# Side-chain substitutions in a nanobody against a DUF6916 protein

The target is a DUF6916 domain-containing protein from Skermanella, and the sequence used may represent a single domain of it. The site consists mainly of strands and loops, where hydrophobic side chains lie among charged ones.

Target sequence: MTVFGSLTVETFRSEVGNVFWADCVPKPVKLKLIRLTEGMPTLREFRIPFTLIFVTPKDTLLLEGAYDFKSESGREFRQIHMSPIQSPGPMQEYQVIHN

Starting nanobody (VHH) sequence: EVQLVESGGGLVQPGGSLRLSCAASGRTSSIYRMAWYRQAPGKGRELVAGILRDGITNYADSVKGRFTISRDNAKNTLYLQMNSLRPEDTAVYYCAADEYKLEGGEPVLLSLDDYWGQGTLVTVSS

This is the structural model for those sequences.
């Protein structure tokens, strides 16, 4: 049985440090979730917005788009919008913003 | 560099318990996540459980409720308490650690490569 993860800050707190695989052509791309940054809830809804930072090696560049992920924890996430960001360090970084 | 040494593996009957330990040495202040993986004969290495420096944990579904991961940050030691062991838990268990640095309080990874121990064999057999 596939376990689908909810897009909440709580779900991703337990995923920090894990390897993810983005379903890409011609083969899945390995990423690692390295950072979760929590924002402040809005006064009206009390949702916790958050930002995820994933990385790949510099020789891998995923374009901005929606991706299906499988985490090494066994969770699957569908249609997660992710954008590459300017990455001066040794790894290519990608941002997922969820408000 | 970080060095990891596992211990505590052995032979145990189904339903039994074992506690694995992993001692970390070297640049241990840069360790953010530690994890246990296992590899059974003829299978790939799979995540068993992970734990962050702040204590947040995750578990593979196959071990939830039976295994407990913990860490002692003062001793730089990772533990895996394994209860209700089954023959399918037979594997070499590996300790892994990520190396992070903090930039303004945020972890920043330097490489996708983890540090790995040499492994400790757990055999669950009648």
């Amino acid at each position: 049985m596939t376990v689908f993860g909810s897009l909440t800050v709580e779900t991703f707190r337990s995923e920090v440090g894990n390897v993810f695989w983005a379903d890409c052509v011609p083969k899945p791309v390995k990423l690692k979730l390295i950072r979760l940054t929590e924002g402040m809830p809005t006064l009206r809804e009390f949702r916790i917005p958050f930002t995820l930072i994933f990385v790949t090696p510099k020789d891998t560049l995923l374009l901005e788009g929606a991706y299906d992920f499988k985490s090494e924890s066994g969770r699957e996430f569908r249609q997660i919008h992710m954008s590459p960001i300017q990455s001066p360090g040794p790894m290519q970084e990608y941002q997922v913003i969820h408000n | 560099e970080v060095q990891l040494v596992e211990s505590g593996g052995g032979l145990v009957q189904p339903g039994g318990s074992l506690r694995l330990s992993c001692a970390a040495s070297g640049r241990t202040s840069s360790i953010y996540r530690m994890a246990w993986y296992r590899q059974a004969p003829g299978k790939g290495r799979e995540l068993v459980a992970g734990i962050l420096r702040d204590g947040i944990t995750n578990y593979a579904d196959s071990v939830k409720g039976r295994f407990t991961i913990s860490r002692d940050n003062a001793k730089n030691t990772l533990y895996l308490q394994m209860n209700s062991l089954r023959p399918e838990d037979t594997a070499v268990y590996y300790c892994a650690a990520d190396e992070y640095k903090l930039e303004g309080g945020e972890p920043v990874l330097l490489s996708l490569d983890d540090y790995w121990g040499q492994g400790t064999l757990v055999t669950v057999s009648s």

Residues are numbered sequentially along each chain. In the starting complex, the nanobody's framework and its loops CDR1 and CDR2 meet the target around Ser14, Asn18 and Glu72, while CDR3 lies across target Lys32, Ile34 and Arg35. Every structure and binding effect described here is predicted by computation, and none is measured. Each candidate carries one substitution in the binder and is compared with the incumbent, the best design so far.

## Glutamate in place of Leu109

Leu109, in CDR3, rests against target Lys32 and Ile34. With glutamate in its place, the target is predicted to be engaged far worse than by the incumbent. No reliable pose emerges. Although glutamate could in principle pair with lysine, its charge is probably costly to bury beside Ile34.

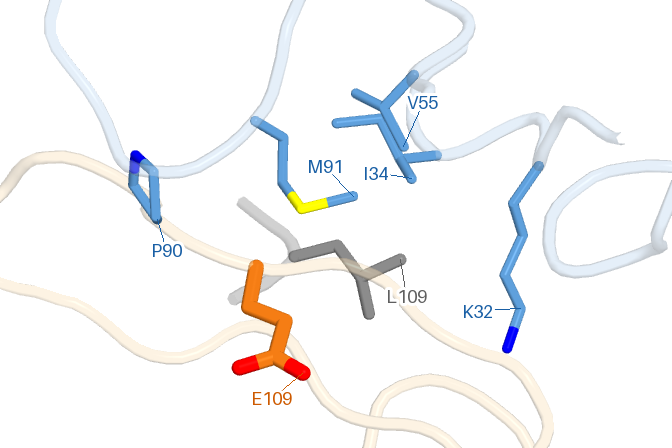
Glutamate (orange) in place of Leu109 (gray), overlaid on the earlier pose, with target residues in blue, including Lys32 and Ile34. These views use one predicted model apiece and draw its polar contacts as dashes; the description keeps to bonds found in a majority of the models.

## Leucine in place of Asn58

Asn58, in CDR2, hydrogen-bonds to target Asn18 and the backbone of target Ser14. Leucine here renders the binder far less potent in predicted binding. The complex cannot be modelled with confidence, plausibly because leucine, though similar in size, has no amide to satisfy these polar partners.

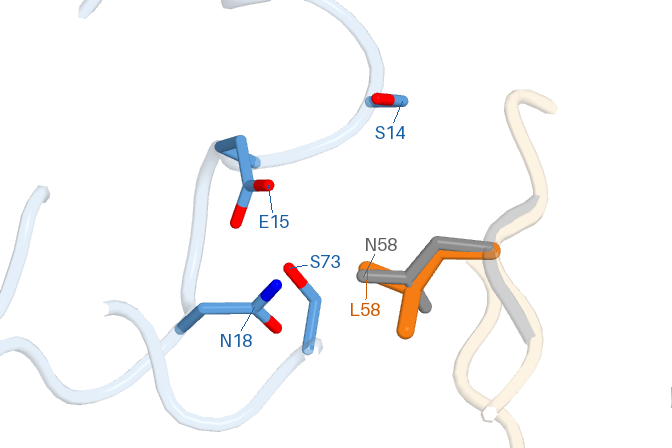
Leucine in place of Asn58, overlaid on the earlier pose, with target Ser14 and Asn18.

## Threonine in place of Val108

Val108, in CDR3, has no persistent contact with the target. With threonine substituted, predicted affinity is gained, and this candidate becomes the incumbent. Thr108 grazes several target residues, including Pro90 and Glu93. Its hydroxyl may suit this partly polar edge while preserving valine's branched shape, although such light contacts leave the cause uncertain.

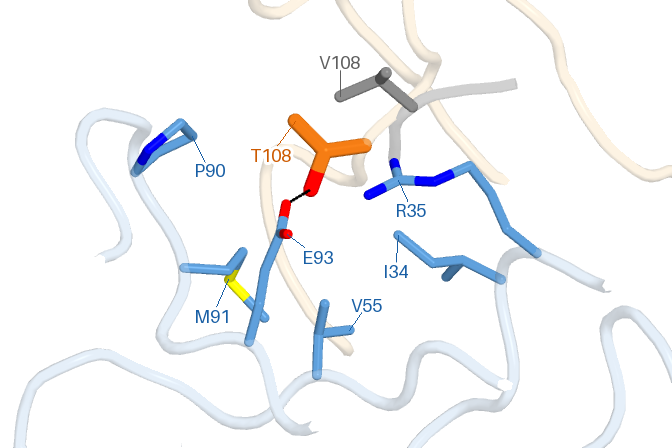
Threonine in place of Val108, with target Ile34, Arg35, Val55, Pro90, Met91 and Glu93.

## Lysine in place of Glu103

Glu103, in CDR3, lies against Gly89 in a target loop. In a word, the prediction for lysine here is worse. The new side chain touches target Pro88 instead, and glutamate's particular combination of reach and charge may fit this location better.

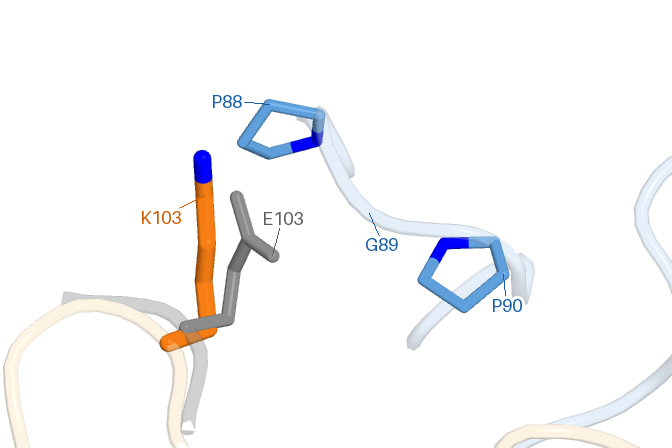
Lysine in place of Glu103, with target Pro88, Gly89 and Pro90.

## Histidine in place of Arg33

Arg33, in CDR1, forms a salt bridge with target Glu72 and hydrogen-bonds to target Asn18 and the Gly17 backbone, near the like charge of target Lys32. With histidine substituted, predicted affinity falls sharply relative to the incumbent. No dependable pose is found. Shorter and mostly uncharged, histidine probably cannot maintain this network.

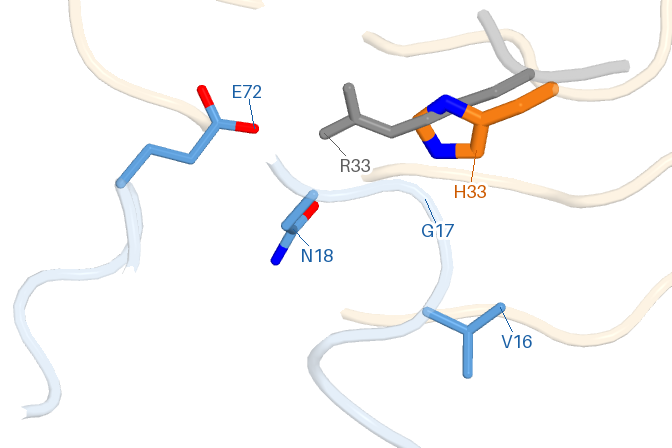
Histidine in place of Arg33, with target Val16, Gly17, Asn18 and Glu72.

## Arginine in place of Glu103

The incumbent retains Glu103 against target Gly89. With arginine in its place, the target is predicted to be engaged less well. Like lysine, arginine contacts target Pro88 instead, which suggests that a long cationic side chain is a poor stand-in for this glutamate.

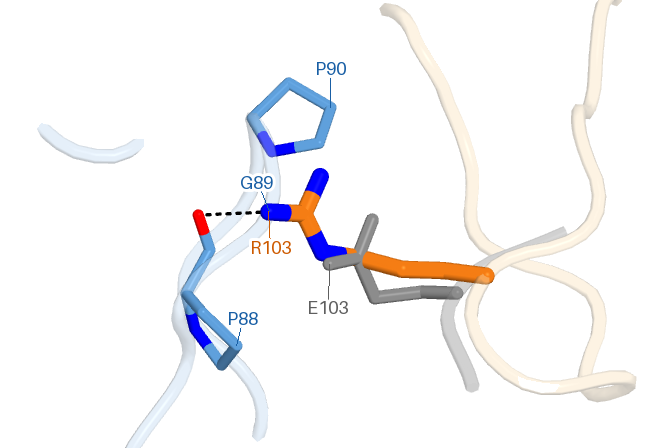
Arginine in place of Glu103, with target Pro88, Gly89 and Pro90.

## Glycine in place of Leu110

Leu110, in CDR3, only brushes target Pro90 and Met91. Glycine here renders the binder much less potent in computed binding. The pose becomes uncertain, which the loss of such faint contacts hardly explains. Leucine may support the conformation of CDR3, whereas glycine would loosen it.

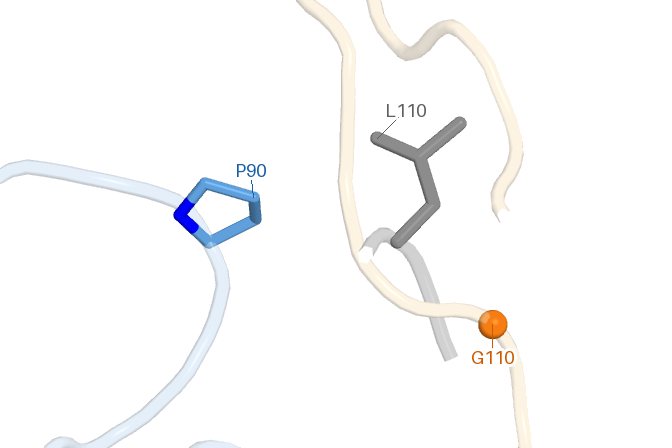
Glycine in place of Leu110, with target Pro90.

## Tryptophan in place of Leu109

This candidate puts tryptophan where Leu109 meets target Lys32 and Ile34. As a result, predicted affinity is lost. The ring keeps those partners, and binder Leu112 gains contact with target Leu31, but binder Pro107 loses its packing and backbone hydrogen bond with target Arg35. The added bulk probably displaces the neighbouring stretch of loop.

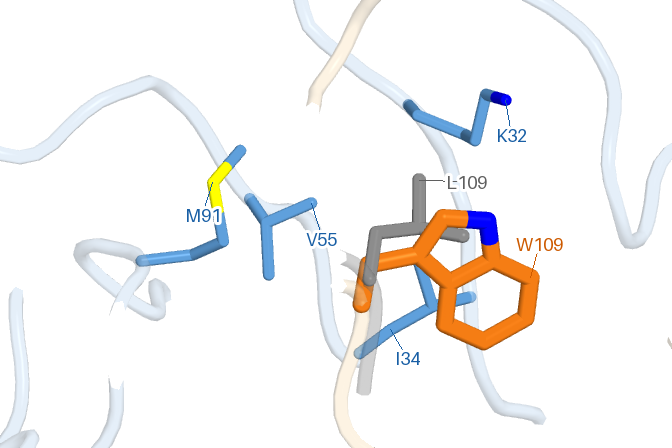
Tryptophan in place of Leu109, with target Lys32, Ile34, Val55 and Met91.

## Histidine in place of Leu109

Histidine brings a smaller ring to the contact of Leu109 with target Lys32 and Ile34. Put briefly, the prediction is far worse. The binder has no well-defined placement. Together with the glutamate result, this suggests that polarity is tolerated less here than bulk.

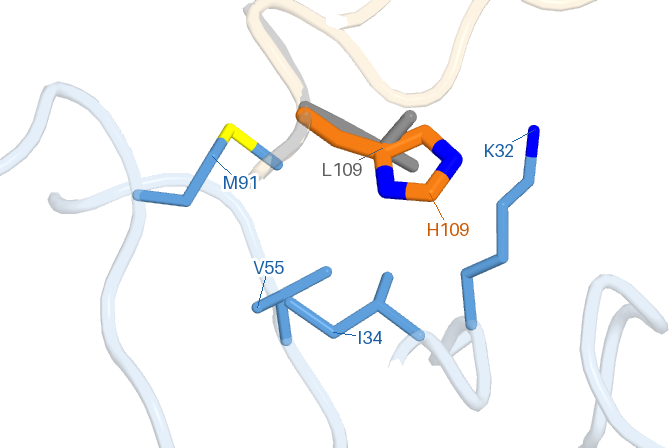
Histidine in place of Leu109, with target Lys32, Ile34, Val55 and Met91.

## Aspartate in place of Glu103

Aspartate keeps the charge of Glu103, which touches target Gly89, but is one methylene shorter. Modelled affinity decreases relative to the incumbent. Asp103 makes no lasting contact with the target, so negative charge alone appears insufficient without glutamate's reach.

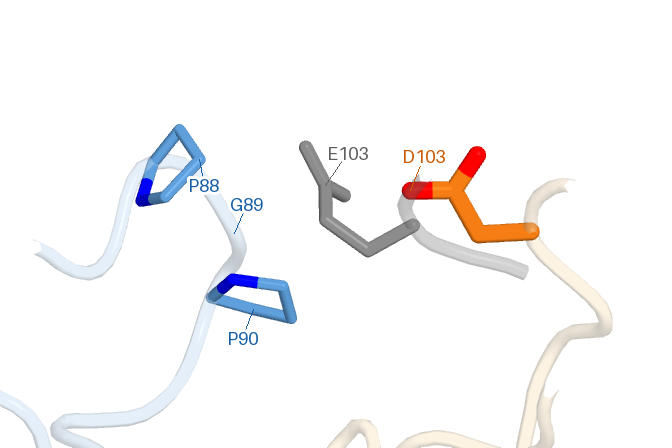
Aspartate in place of Glu103, with target Pro88, Gly89 and Pro90.

## Lysine in place of Arg33

Arg33 links target Gly17, Asn18 and Glu72. With lysine in its place, predicted engagement is weaker than the incumbent's. Lysine preserves the hydrogen bonds and salt bridge and avoids the close approach to target Lys32, although binder Pro107 no longer rests against target Arg35. Retained charge may explain why it fares better than histidine, while arginine's broad guanidinium group may offer the best geometry.

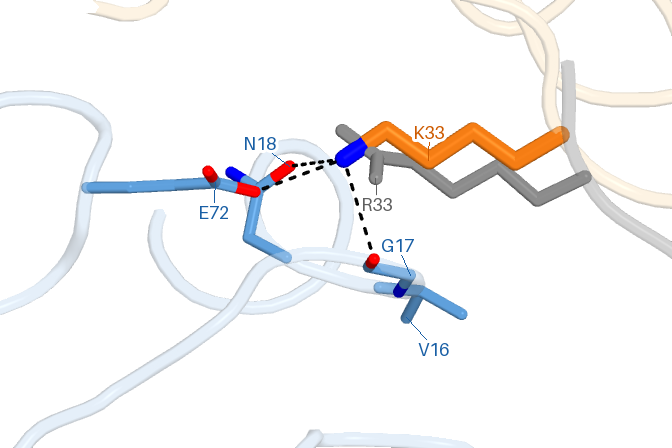
Lysine in place of Arg33, with target Val16, Gly17, Asn18 and Glu72.

## Aspartate in place of Glu106

In the incumbent, Glu106 of CDR3 lies against target Arg35 and forms a salt bridge with it. Aspartate renders the binder less potent in predicted binding. It still touches Arg35 but loses the salt bridge, probably because the shorter side chain cannot position its carboxylate suitably.

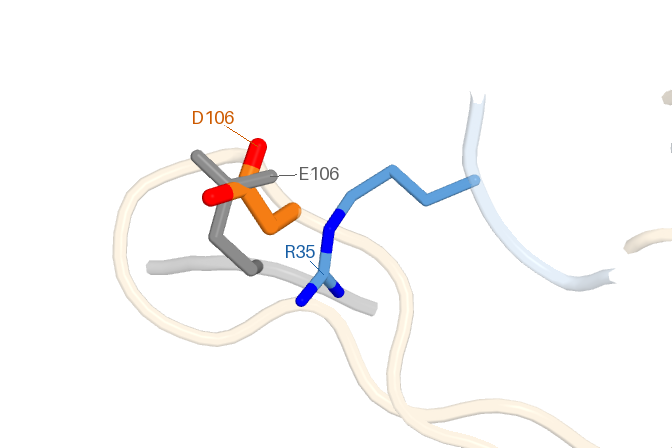
Aspartate in place of Glu106, with target Arg35.

## Aspartate in place of Pro107

Pro107, in CDR3, sits against target Arg35 and hydrogen-bonds to it through the backbone. On substitution with aspartate, much predicted affinity is lost. No trustworthy pose results, despite the prospect of pairing with arginine. Proline's ring may hold the backbone in the shape this contact requires.

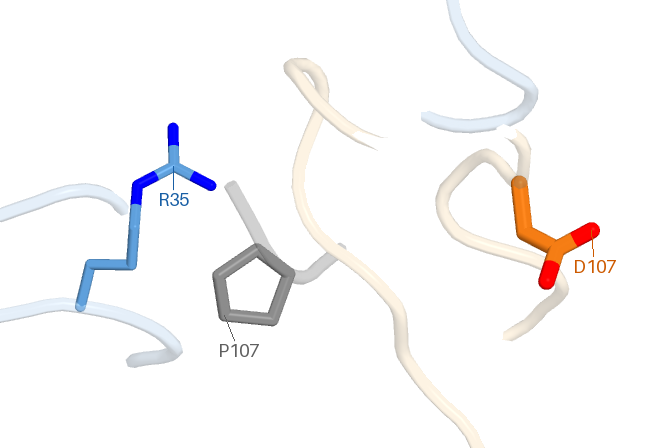
Aspartate in place of Pro107, overlaid on the earlier pose, with target Arg35.

## Tyrosine in place of Leu109

Tyrosine now takes the position of Leu109 against target Lys32 and Ile34. In a word, the computed outcome is worse. The ring retains those contacts, and new interactions join binder Asn58 to the target Val16 backbone and binder Asp61 to target Arg75. As with tryptophan, however, binder Pro107 parts from target Arg35, again suggesting that a large ring disturbs the loop.

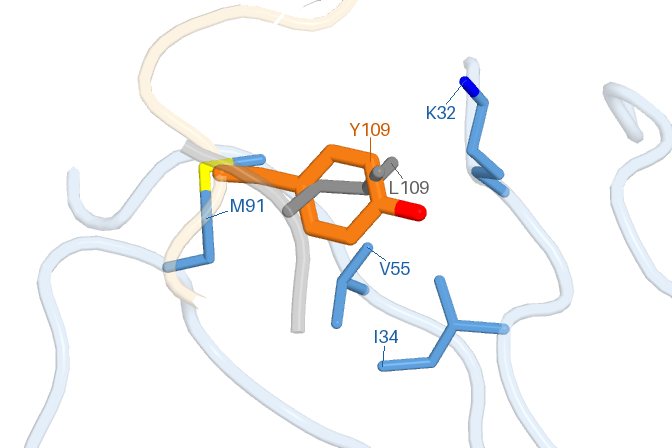
Tyrosine in place of Leu109, with target Lys32, Ile34, Val55 and Met91.

## Isoleucine in place of Leu112

Leu112, in CDR3, contacts target Lys30, Lys32, Pro57 and Met91. With isoleucine substituted, predicted affinity increases, and the candidate, which retains Thr108, becomes the incumbent. Ile112 exchanges Lys30 for target Val55 and Thr56 and makes a backbone hydrogen bond to Lys32.

The pose also shifts. Binder Ile56 meets target Arg13 and Ser14, and binder Glu103 forms a salt bridge with target Arg35, while binder Leu52, Asn58 and Glu106 each give up an interaction. Branching nearer the backbone may seat the loop better, though the benefit could also arise from this wider rearrangement.

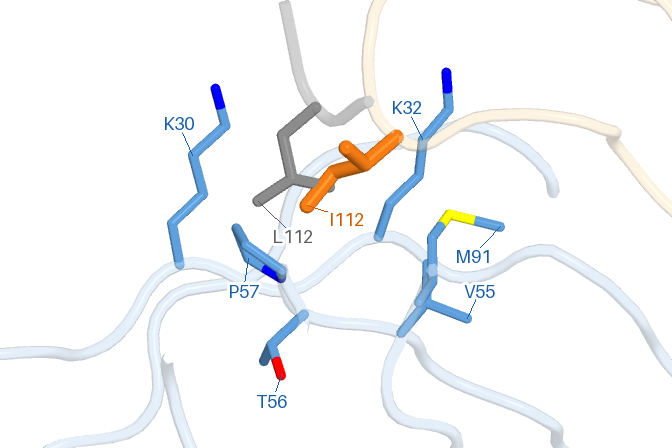
Isoleucine in place of Leu112, with target Lys30, Lys32, Val55, Thr56, Pro57 and Met91.

## Glutamine in place of Glu106

In the new incumbent, Glu106 touches target Thr37. With glutamine in its place, the target is predicted to be engaged less well. Gln106 lies against target Arg35, to which binder Pro107 hydrogen-bonds, but binder Ile56 loses its contacts and binder Asp98 its salt bridge with target Lys32. Taken with the aspartate result, this suggests that both length and charge matter, perhaps indirectly.

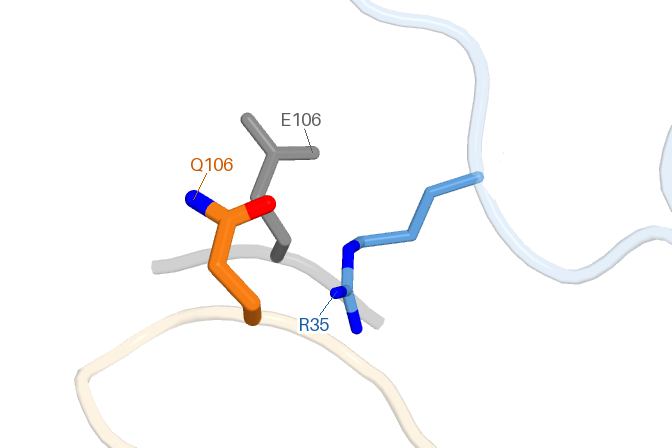
Glutamine in place of Glu106, with target Arg35 and the old binder overlaid on the new pose.

## Glutamine in place of Asp114

Asp114, in CDR3, forms a salt bridge with target Lys32. Glutamine renders the binder far less potent in modelled binding. It scarcely reaches Lys32, and the pose shifts, separating binder Ile56 from the target and breaking the bridge between binder Glu103 and target Arg35. The charge pair at Asp114 probably anchors this end of CDR3.

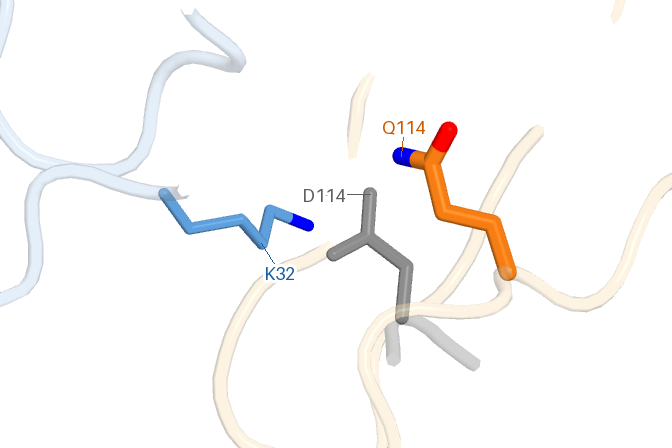
Glutamine in place of Asp114, with target Lys32.

## Proline in place of Leu110

Leu110 now makes only glancing contact with target Met91. As a result of substituting proline, predicted affinity drops steeply. No convincing pose is obtained. Proline restricts the backbone whereas glycine frees it, so their shared outcome suggests that leucine helps shape the loop.

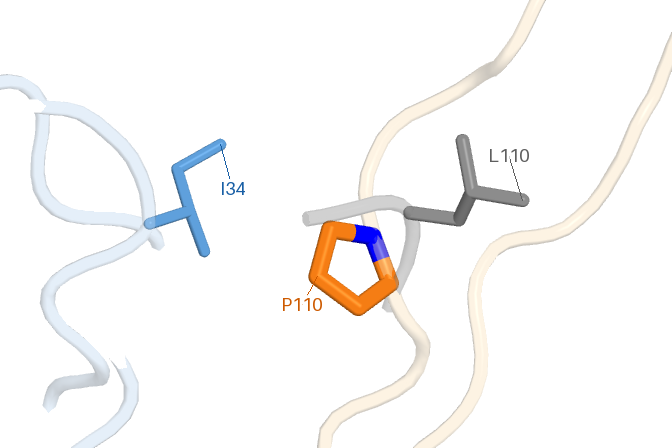
Proline in place of Leu110, with target Ile34.

## Leucine in place of Glu99

Glu99, in CDR3, makes no consistent contact with the target. In a word, the prediction for leucine here is better, and the candidate becomes the incumbent. Leu99 likewise has no stable target contact, but the pose shifts. Binder Tyr32 now rests against target Ile34 and hydrogen-bonds to its backbone, and binder Leu52 regains target Val16, while the binder's Ile56 contacts and Glu103 salt bridge disappear. The effect is presumably indirect, since the substituted residue's own contacts do not explain it.

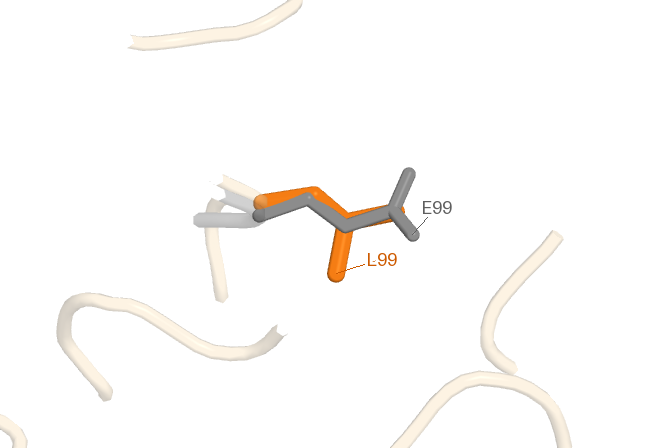
Leucine in place of Glu99, with the old binder overlaid on the new pose and no target residue near enough to draw.

## The best design and what the target favors

The best design carries threonine in place of Val108, isoleucine in place of Leu112 and leucine in place of Glu99. Its predicted binding is far better than that of the starting nanobody, and its interface is modelled with confidence.

Final sequence: EVQLVESGGGLVQPGGSLRLSCAASGRTSSIYRMAWYRQAPGKGRELVAGILRDGITNYADSVKGRFTISRDNAKNTLYLQMNSLRPEDTAVYYCAADLYKLEGGEPTLLSIDDYWGQGTLVTVSS

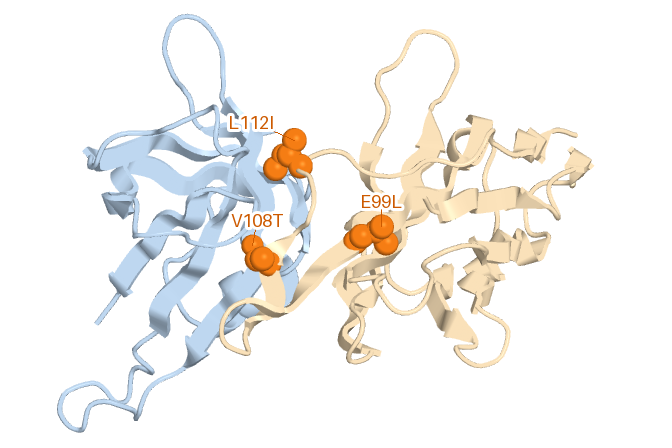
The whole final complex, with the target pale blue, the binder pale orange and side chains that differ from the start as orange spheres.

On one side of the site, the predictions favor a polar network. Binder Arg33 spans target Gly17, Asn18 and Glu72, and binder Asn58 bonds to target Ser14 and Asn18. Binder Tyr32, Tyr37, Leu47 and Leu52 also contact the target, although no candidate tests them.

In CDR3, the predictions favor aliphatic side chains and well-placed acids. Binder Leu109 and Ile112 cover the patch formed by target Lys32, Ile34, Val55, Pro57 and Met91. Binder Asp114 and the untested Asp98 pair with target Lys32, while full-length glutamates are preferred at binder positions 103 and 106, the latter pairing with target Arg35. Binder Thr108 hydrogen-bonds to target Glu93 in the final model, and binder Leu99, Pro107 and Leu110 probably help set the loop's shape.

The binder substitutions to avoid, on these predictions, are polar or bulky aromatic residues at position 109, shortening or charge changes at the contacting acids, and replacements for Arg33, Asn58 or Pro107. Glycine and proline at position 110 are also strongly disfavored, even though the leucine there makes little contact with the target.